The target is the major tropism determinant N-terminal domain-containing protein, with this sequence: MGPWKPITTEAALGVNTGAASNVSSSRYVRLFNTAAVGTEHLVTLEQSGGTDIGTFTLDGQQEAIIQKDPSDQLFAANAAVMAVGVAINSN

The starting antibody, numbered sequentially along each chain, is: VH: QVQLVQSGAEVKKPGASVKVSCKASGYTSTNYVIHWVRQAPGQGLEWMGWINFGDGDTNYAQKFQGRVTMTRDTSISTAYMELSRLRSDDTAVYYCARTRAWGDRDARNSMVYWGQGTLVTVSS VL: DIQMTQSPSSLSASVGDRVTITCRASQSIKDDLNWYQQKPGKAPKLLIYAADKLESGVPSRFSGSGSGTDFTLTISSLQPEDFATYYCQQDYSRQFTFGQGTKVEIK

Predicted complex (target, then binder):
């Protein structure tokens, strides 16, 4: 993976569709589960209207950088999951 | 202890804009949401939108899309709601309301802390 | 938008009565339902969140139940300070909506 830079302010994800965020309309989002190793949280990606696209589990102290459409929105099982929009330089 | 203090009452003519401020105190984080809710005289509560104080993302009620702008200034812990092209039926008390800080494992949009309300009167 | 319909619109009750207020959503909202209390001239106060969770500092005579489309707020023994208007509100969708309110009056 090429270098990336944070382009938004990191914030906790909400826990349901009503609290979901498109993370400043970012195409790439870095997620980090601030919980201890072994504490897993499900992350849900939805279309802007609330239709689920997919889910994945993020363990404590684990990060992931995911791609989404700008309007797609995210929430997590717990606010321990922090999100930040990133730019990815693909040289 | 979180307290929300809103700007004072406003009287406006139709067609004007109003900007209401909502200042938080109590040395809180920025991981929370500020809602704006209004109540016309003798009527129920009407949700207008929210702003995520941490990242500035907004979510507006469809009824107000195109007329409402929500902003915040993290350096002074203040949220703003601006409503343009005012009509007489925009006369209402406007409340700001804040969620619990989302680092507490309950990152829902429940409106826990409320400002005192700001009366906006629109008359010719 | 998800419409929230409260029943009844108003009721009269005596101190000590058990009071129930219902709220029906036009589609399933799972458990994403809040209850607020509002007294005249005051801001609303959160009572119940996530359908059945009691907010800190709220007396235990208040309880919430339900999921999906049908929800209930119960006051087990009405007190003088409970005469107010009560609102349900869904936070399931990103277009949040309130019920029309239920006014609880002294008999």
């Amino acid at each position: 993976m090429g270098p990336w830079k944070p382009i938004t302010t990191e914030a906790a994800l909400g826990v349901n569709t009503g609290a979901a965020s498109n993370v400043s309309s970012s195409r790439y989002v870095r997620l980090f589960n601030t919980a201890a190793v072994g504490t897993e949280h499900l992350v849900t990606l939805e279309q802007s209207g609330g239709t689920d696209i997919g889910t994945f589990t993020l363990d404590g102290q684990q990060e992931a950088i995911i791609q989404k459409d700008p309007s797609d929105q995210l929430f997590a099982a717990n606010a321990a999951v922090m999100a930040v929009g990133v730019a990815i330089n693909s040289n | 202890q979180v307290q929300l203090v809103q700007s004072g009452a406003e009287v406006k003519k139709p067609g004007a804009s109003v900007k209401v401020s909502c200042k938080a105190s109590g040395y809180t984080s920025t991981n929370y949401v500020i809602h704006w809710v209004r109540q016309a005289p003798g009527q129920g509560l009407e949700w207008m939108g929210w702003i995520n104080f941490g990242d500035g993302d907004t979510n507006y009620a469809q009824k107000f899309q195109g007329r409402v702008t929500m902003t915040r200034d993290t350096s002074i812990s203040t949220a703003y709601m601006e409503l343009s092209r005012l009509r007489s039926d925009d006369t209402a008390v406007y409340y700001c309301a804040r969620t619990r800080a989302w680092g507490d494992r309950d990152a829902r949009n429940s409106m826990v802390y409320w400002g005192q309300g700001t009366l906006v009167t629109v008359s010719s | 938008d998800i419409q929230m319909t409260q029943s009844p619109s108003s009721l009269s009750a005596s101190v000590g009565d058990r009071v129930t207020i219902t709220c029906r959503a036009s589609q399933s909202i799972k458990d994403d339902l809040n209850w607020y209390q509002q007294k005249p001239g005051k801001a609303p106060k959160l009572l119940i969140y996530a359908a059945d969770k009691l907010e800190s500092g709220v007396p235990s005579r208040f309880s919430g139940s339900g999921s999906g489309t049908d929800f209930t707020l119960t006051i087990s023994s009405l007190q003088p300070e409970d005469f107010a208007t009560y609102y349900c509100q869904q936070d399931y969708s990103r277009q949040f909506t309130f019920g029309q309110g239920t006014k609880v009056e002294i008999k």

All structures and outcomes below are computed by a model, and none has been checked at the bench.

## Round 1: heavy-chain W50F/R108W

The parent is always the best design so far, which here is the starting antibody. What happens if W50F, in CDR-H2, and R108W, in CDR-H3, are made together in its heavy chain?

The pair is disfavored by the calculation, and the parent stays. In the parent, Trp50 makes only light contact with the target's Gly18 and Ala20, and Arg108 only brushes the target's Val15 and Asn16. With both mutations, the model no longer places the antibody confidently. One possible cost is the exchange of a charged side chain for a bulky aromatic one at position 108, but W50F could also be responsible.

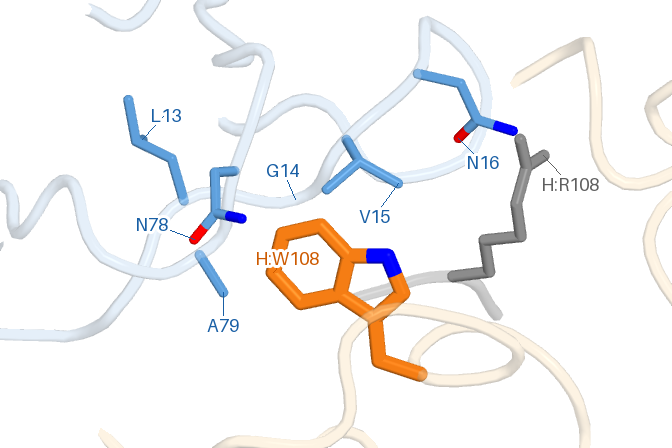
Heavy-chain R108W laid onto the earlier design's pose, with the old side chain in gray, the new one in orange and target residues including Val15, Asn16 and Ala79 in blue. The close-ups each come from a single predicted structure, whose polar contacts are dashed; the description keeps to bonds found in a majority of the models.

## Round 2: heavy-chain N31D/W102K

Next come N31D in CDR-H1 and W102K in CDR-H3, both in the heavy chain. How does the double mutant compare with the parent?

It scores below the parent, which is kept. Asn31 sits lightly against the target's Ala11 and Ala12, while Trp102 lies across a mostly nonpolar stretch of the target: Ala12, Leu13, Gly14 and Ala19. Neither replacement yields a binding pose the model trusts. Asp31 may suffer from bringing a negative charge next to nonpolar alanines, but the round cannot say which mutation does the damage.

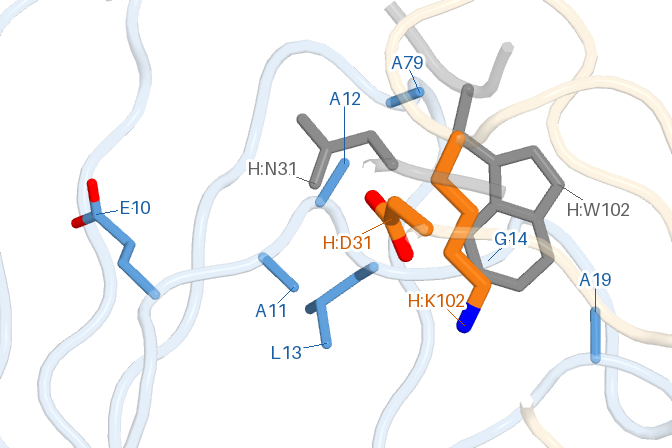
Heavy-chain W102K and N31D, shown with target residues including Ala11, Ala12, Leu13 and Gly14.

## Round 3: heavy-chain D55T with light-chain D91N

This round changes both chains: D55T in heavy-chain CDR-H2 and D91N in light-chain CDR-L3. Each swaps an acidic side chain for an uncharged polar one. Does the antibody tolerate it?

The combination is predicted to be harmful, so the parent is unchanged. Heavy-chain Asp55 has slight contact with the target's Thr9, Ala11, Ser21 and Ser24, and light-chain Asp91 has slight contact with the target's Asn16 and Gly18. In the double mutant, confidence in the pose is lost. Such weak contacts do not explain the result, and the two mutations cannot be told apart.

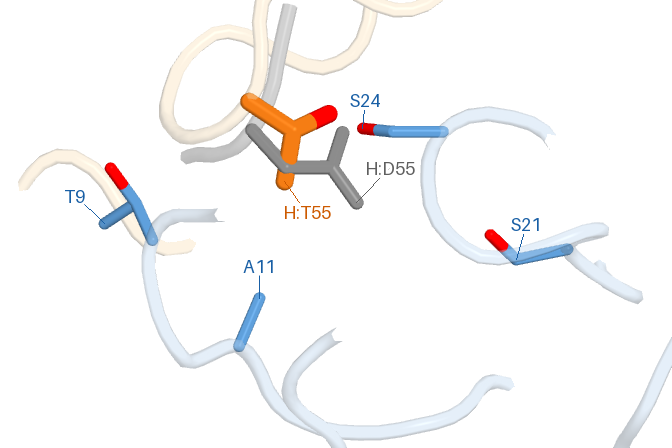
Heavy-chain D55T laid onto the earlier design's pose, with the target's Thr9, Ala11, Ser21 and Ser24.

## Round 4: heavy-chain R108F

Now position 108 in CDR-H3 changes by itself. Can Phe replace the heavy chain's Arg108?

This mutation is expected to hurt, and the parent carries on. Arg108 only grazes the target's Val15 and Asn16, yet with Phe108 the model cannot settle on a reliable arrangement. Because nothing else changes, the predicted loss belongs to this mutation. Phe lacks the charge and polarity of Arg, which may suit it poorly to a place beside the polar Asn16.

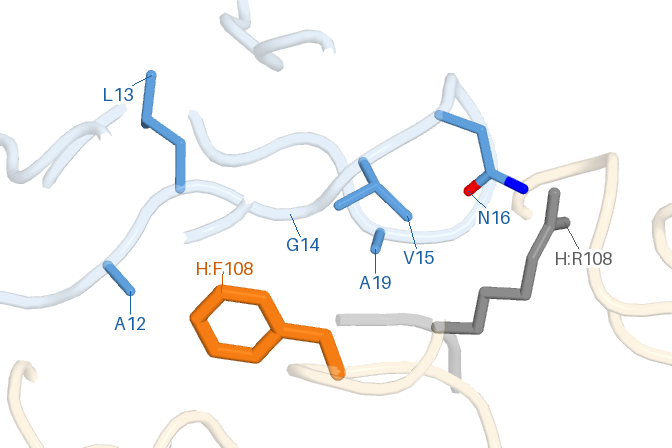
Heavy-chain R108F, shown with target residues including Leu13, Gly14, Val15 and Asn16.

## Round 5: light-chain R94P/F96I

Attention moves to CDR-L3 of the light chain, where R94P and F96I are made together. What does the interface make of Pro and Ile here?

Predicted affinity decreases, and the parent remains in place. Arg94 is busy: its side chain hydrogen-bonds to the target's Gln73 and to the backbone of the target's Ala20, and it also packs against Gly18. Phe96 rests on that same glycine. No dependable pose survives the change. Pro has no polar side chain with which to replace the hydrogen bonds of Arg, a likely part of the loss, though F96I may contribute as well.

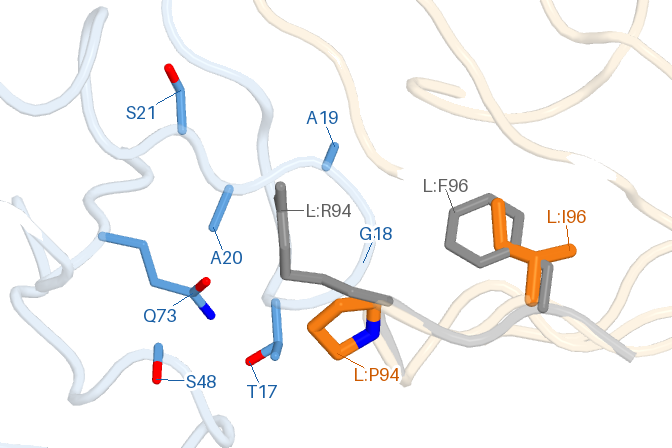
Light-chain R94P and F96I laid onto the earlier design's pose, with target residues including Gly18, Ala20 and Gln73.

## Round 6: light-chain D32N/Y92F

Two conservative-looking light-chain mutations follow: D32N in CDR-L1 and Y92F in CDR-L3. Are they as mild as they look?

No: the pair is disfavored by the calculation and is not carried forward. In the parent, Asp32 hydrogen-bonds to the target's Asn16, and Tyr92 shares a backbone-to-backbone hydrogen bond with the target's Gly18. The mutant has no well-defined placement. Losing the negative charge at position 32 may weaken the link to Asn16. The hydrogen bond at position 92 does not involve the side chain, so the contacts give no direct reason for Y92F to matter.

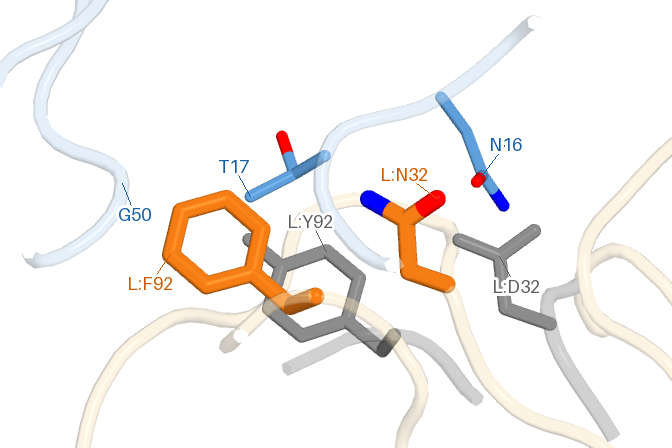
Light-chain Y92F and D32N, with the target's Asn16, Thr17 and Gly50.

## Round 7: heavy-chain N109Y

Position 109 lies in CDR-H3. Would a large aromatic side chain serve better there than the heavy chain's Asn109?

The mutant scores below the parent, which is retained. The side chain of Asn109 hydrogen-bonds to the backbone of the target's Gly18 and packs against the target's Ala19. With Tyr109, the predicted complex is no longer well determined. Tyr is much bulkier than Asn, and the likeliest reading is that this spot suits a compact polar side chain.

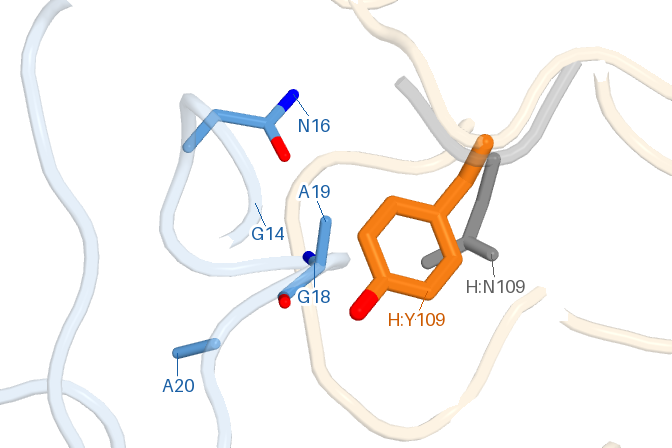
Heavy-chain N109Y laid onto the earlier design's pose, with target residues including Gly18, Ala19 and Ala20.

## Round 8: light-chain F96Q

Light-chain Phe96, in CDR-L3, is now changed alone. Can a polar Gln take its place?

The mutation is predicted to be harmful, and the parent stands. Phe96 packs against the target's Gly18, and once Gln96 replaces it, the model finds no pose it can rely on. Gln is polar and has no aromatic ring, so it probably makes a poorer packing surface here. This round ties a predicted loss to position 96 on its own.

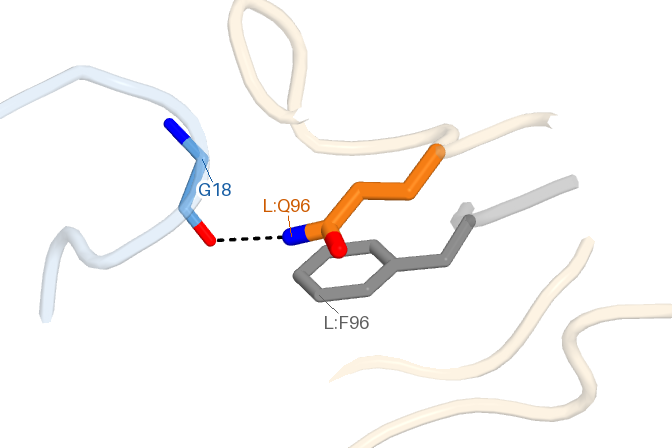
Light-chain F96Q beside the target's Gly18.

## Round 9: heavy-chain V112A with light-chain Y92S

Here V112A in CDR-H3 of the heavy chain is joined by Y92S in CDR-L3 of the light chain. Both side chains become smaller. Is that a cost?

The pair is favored by the calculation and becomes the new parent. The contacts do not show why. Heavy-chain position 112 has no steady contact with the target before or after. At light-chain position 92, the backbone hydrogen bond with the target's Gly18 gives way to light contact with Thr17 and Gly18. Credit cannot be divided between the two mutations.

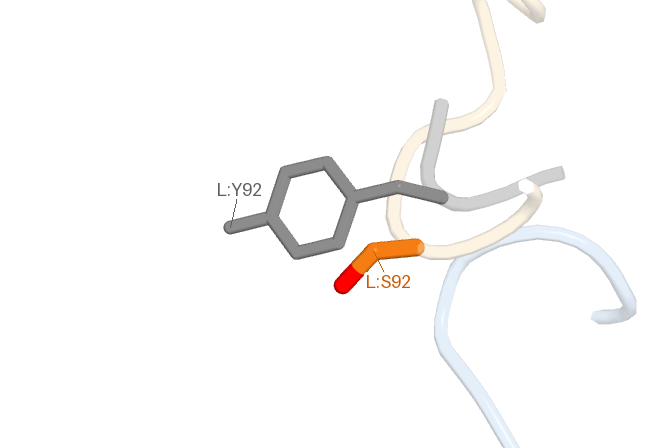
Light-chain Y92S, with no target residue close enough to be drawn.

## Round 10: heavy-chain D55F/W102R

Starting from the new parent, the heavy chain receives D55F in CDR-H2 and W102R in CDR-H3. One mutation adds an aromatic ring, and the other removes one. What is the net effect?

Predicted affinity increases by a wide margin, and the double mutant is the next parent. Asp55 barely reaches the target's Ser21 and Ser24, whereas Phe55 packs against Ala11, Ser21, Val23 and Ala83, and its backbone hydrogen-bonds to Ser24. Nearby, heavy-chain Asn31 now packs against Ala11, and heavy-chain Asp57 gains packing and a hydrogen bond at Ser21. Meanwhile, Arg102 keeps only light contact where Trp102 packed, and light-chain Asp32 no longer packs against Asn16. The nonpolar ring of Phe55 probably suits the alanines and valine, but the pair shares the credit.

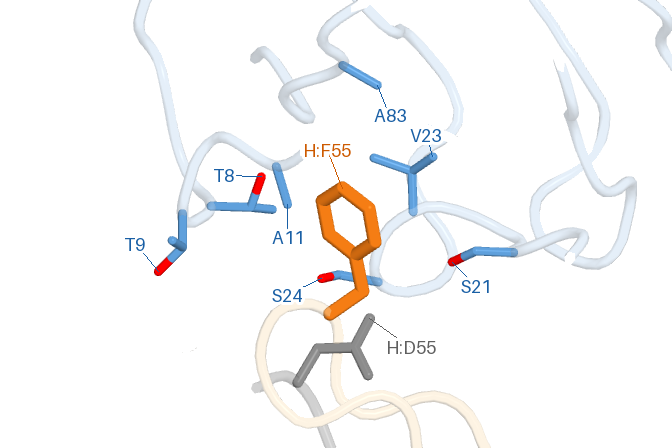
Heavy-chain D55F, with target residues including Ala11, Ser21, Val23, Ser24 and Ala83.

## Round 11: heavy-chain F55L/D57G

Both mutations fall in CDR-H2 of the heavy chain. Is Leu at position 55, with Gly at position 57, good enough?

The pair is expected to hurt badly, and the parent is kept. Phe55 packs against the target's Ala11, Ser21, Val23 and Ala83. The side chain of Asp57 hydrogen-bonds to the target's Ser21 and to the backbone of Asn22. After the change, the model has no firm answer for how the chains meet. Gly has no side chain to make those hydrogen bonds, and Leu lacks an aromatic ring, so either mutation could contribute.

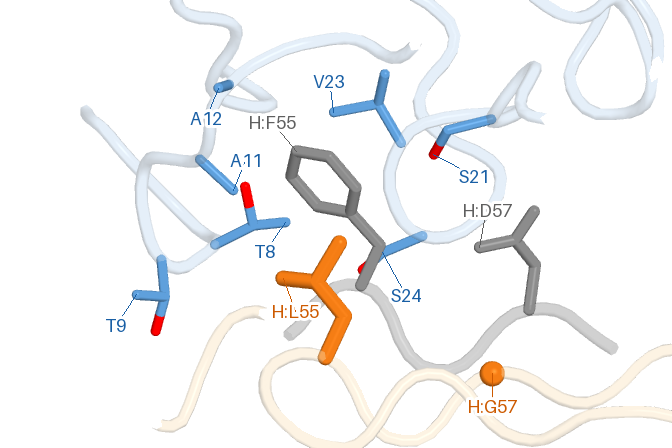
Heavy-chain F55L and D57G, with target residues including Ala11, Ser21, Asn22-neighboring Val23 and Ser24.

## Round 12: heavy-chain G54H

Beside Phe55 in CDR-H2 sits the heavy chain's Gly54. What does giving this position a His side chain do?

The mutant scores above the parent and replaces it. Gly54 only touches the target's Thr9. The side chain of His54 hydrogen-bonds to Thr9, including its backbone, and packs against Thr9 and Ala11. Phe55 gives up its packing against Ser21, apparently a smaller matter. Since this is a single mutation, the predicted gain is its own, and the likely reason is that a polar aromatic side chain offers contacts that Gly cannot.

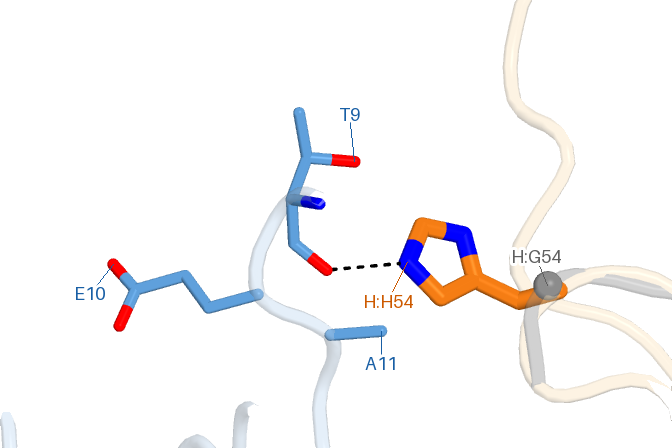
Heavy-chain G54H, with the target's Thr9, Glu10 and Ala11.

## Round 13: light-chain S93T

In CDR-L3, light-chain Ser93 becomes Thr, a slightly larger side chain that keeps the hydroxyl group. Does the difference register?

Hardly: the mutation is predicted to be harmless, scoring about level with the parent, which stays. Ser93 lightly touches the target's Gly18, and Thr93 lightly touches Thr17 as well. So small a change in size and contact fits a neutral result.

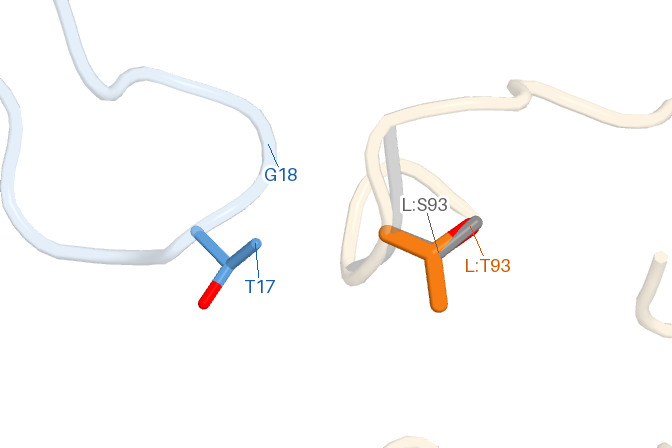
Light-chain S93T, with the target's Thr17 and Gly18.

## Round 14: light-chain D91E

Light-chain Asp91, also in CDR-L3, is lengthened to Glu with its negative charge intact. Does the extra length matter?

The calculation is indifferent, placing the mutant about even with the parent, and D91E is not carried forward. The backbone of Asp91 hydrogen-bonds to the target's Asn16, and Glu91 still hydrogen-bonds to that residue. However, light-chain Ser92 loses its backbone-to-backbone hydrogen bond with Gly18. Keeping both the charge and the link to Asn16 may be why so little changes.

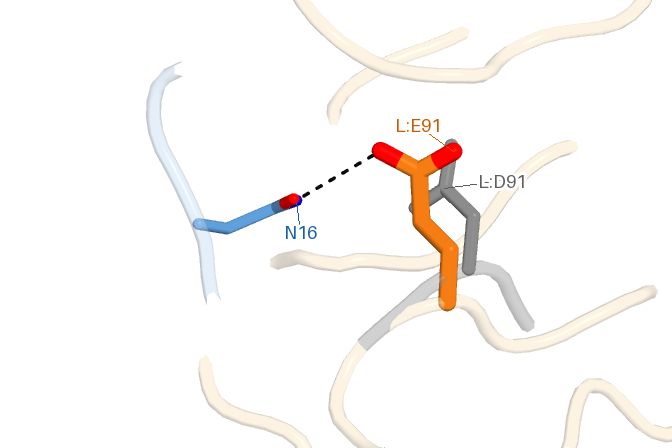
Light-chain D91E beside the target's Asn16.

## Round 15: heavy-chain F55K

Finally, heavy-chain Phe55 in CDR-H2 is replaced by Lys, with nothing else altered. Can a long, charged side chain do the same job?

It is predicted to be very harmful, far below the parent, which is kept. Phe55 packs against the target's Ala11, Val23 and Ala83, and its backbone hydrogen-bonds to Ser24. With Lys55, the confident pose disappears. A positive charge is probably a poor match for these nonpolar neighbors.

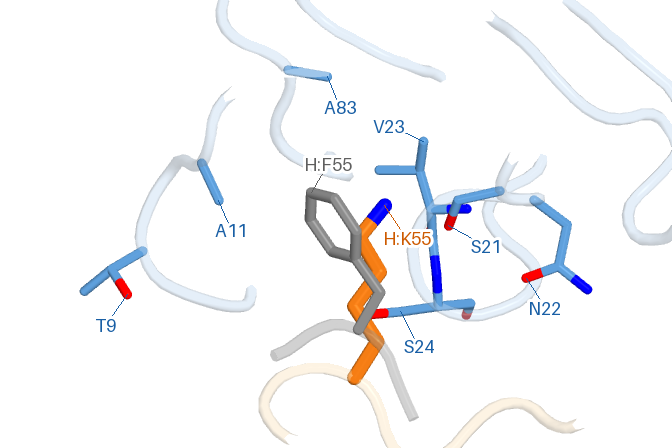
Heavy-chain F55K laid onto the earlier design's pose, with target residues including Ala11, Val23, Ser24 and Ala83.

## What this target wants from a binder

The overall best design is the parent from round 12, which carries heavy-chain G54H, D55F, W102R and V112A with light-chain Y92S. It is predicted to bind far better than the starting antibody: VH: QVQLVQSGAEVKKPGASVKVSCKASGYTSTNYVIHWVRQAPGQGLEWMGWINFHFGDTNYAQKFQGRVTMTRDTSISTAYMELSRLRSDDTAVYYCARTRARGDRDARNSMAYWGQGTLVTVSS VL: DIQMTQSPSSLSASVGDRVTITCRASQSIKDDLNWYQQKPGKAPKLLIYAADKLESGVPSRFSGSGSGTDFTLTISSLQPEDFATYYCQQDSSRQFTFGQGTKVEIK

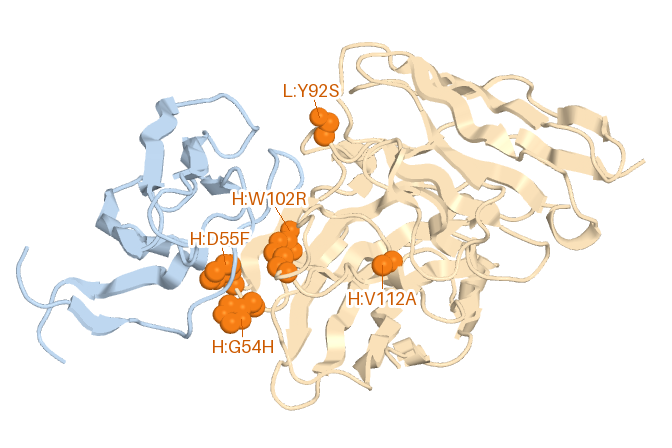
The whole final complex, with the target in pale blue, the binder in pale orange and the side chains that differ from the start as orange spheres.

The predictions favor an aromatic, nonpolar side chain at heavy-chain position 55, facing the target's Ala11, Val23 and Ala83. Lys fails there alone, while Thr and Leu fail only in pairs. Next to it, His54 is favored for its contacts with Thr9 and Ala11. Asp57 looks worth keeping for its hydrogen bonds to Ser21 and Asn22, though D57G is tested only alongside F55L.

In CDR-H3, a compact polar Asn is favored at position 109, and Arg at position 108 is favored over Phe. Position 102 stays open: Lys appears in a losing pair and Arg in a winning one, so positive charge alone settles nothing.

On the light chain, the predictions favor keeping the aromatic Phe96 against Gly18. They also lean toward Arg94, which reaches Ala20 and Gln73, and Asp32, which reaches Asn16, but both rest on paired mutations. Position 92 accepts Ser in a winning pair, while positions 91 and 93 tolerate the close substitutes Glu and Thr. What to avoid, above all, is charge at heavy-chain position 55, bulk at 109 and the loss of the aromatic ring at light-chain position 96.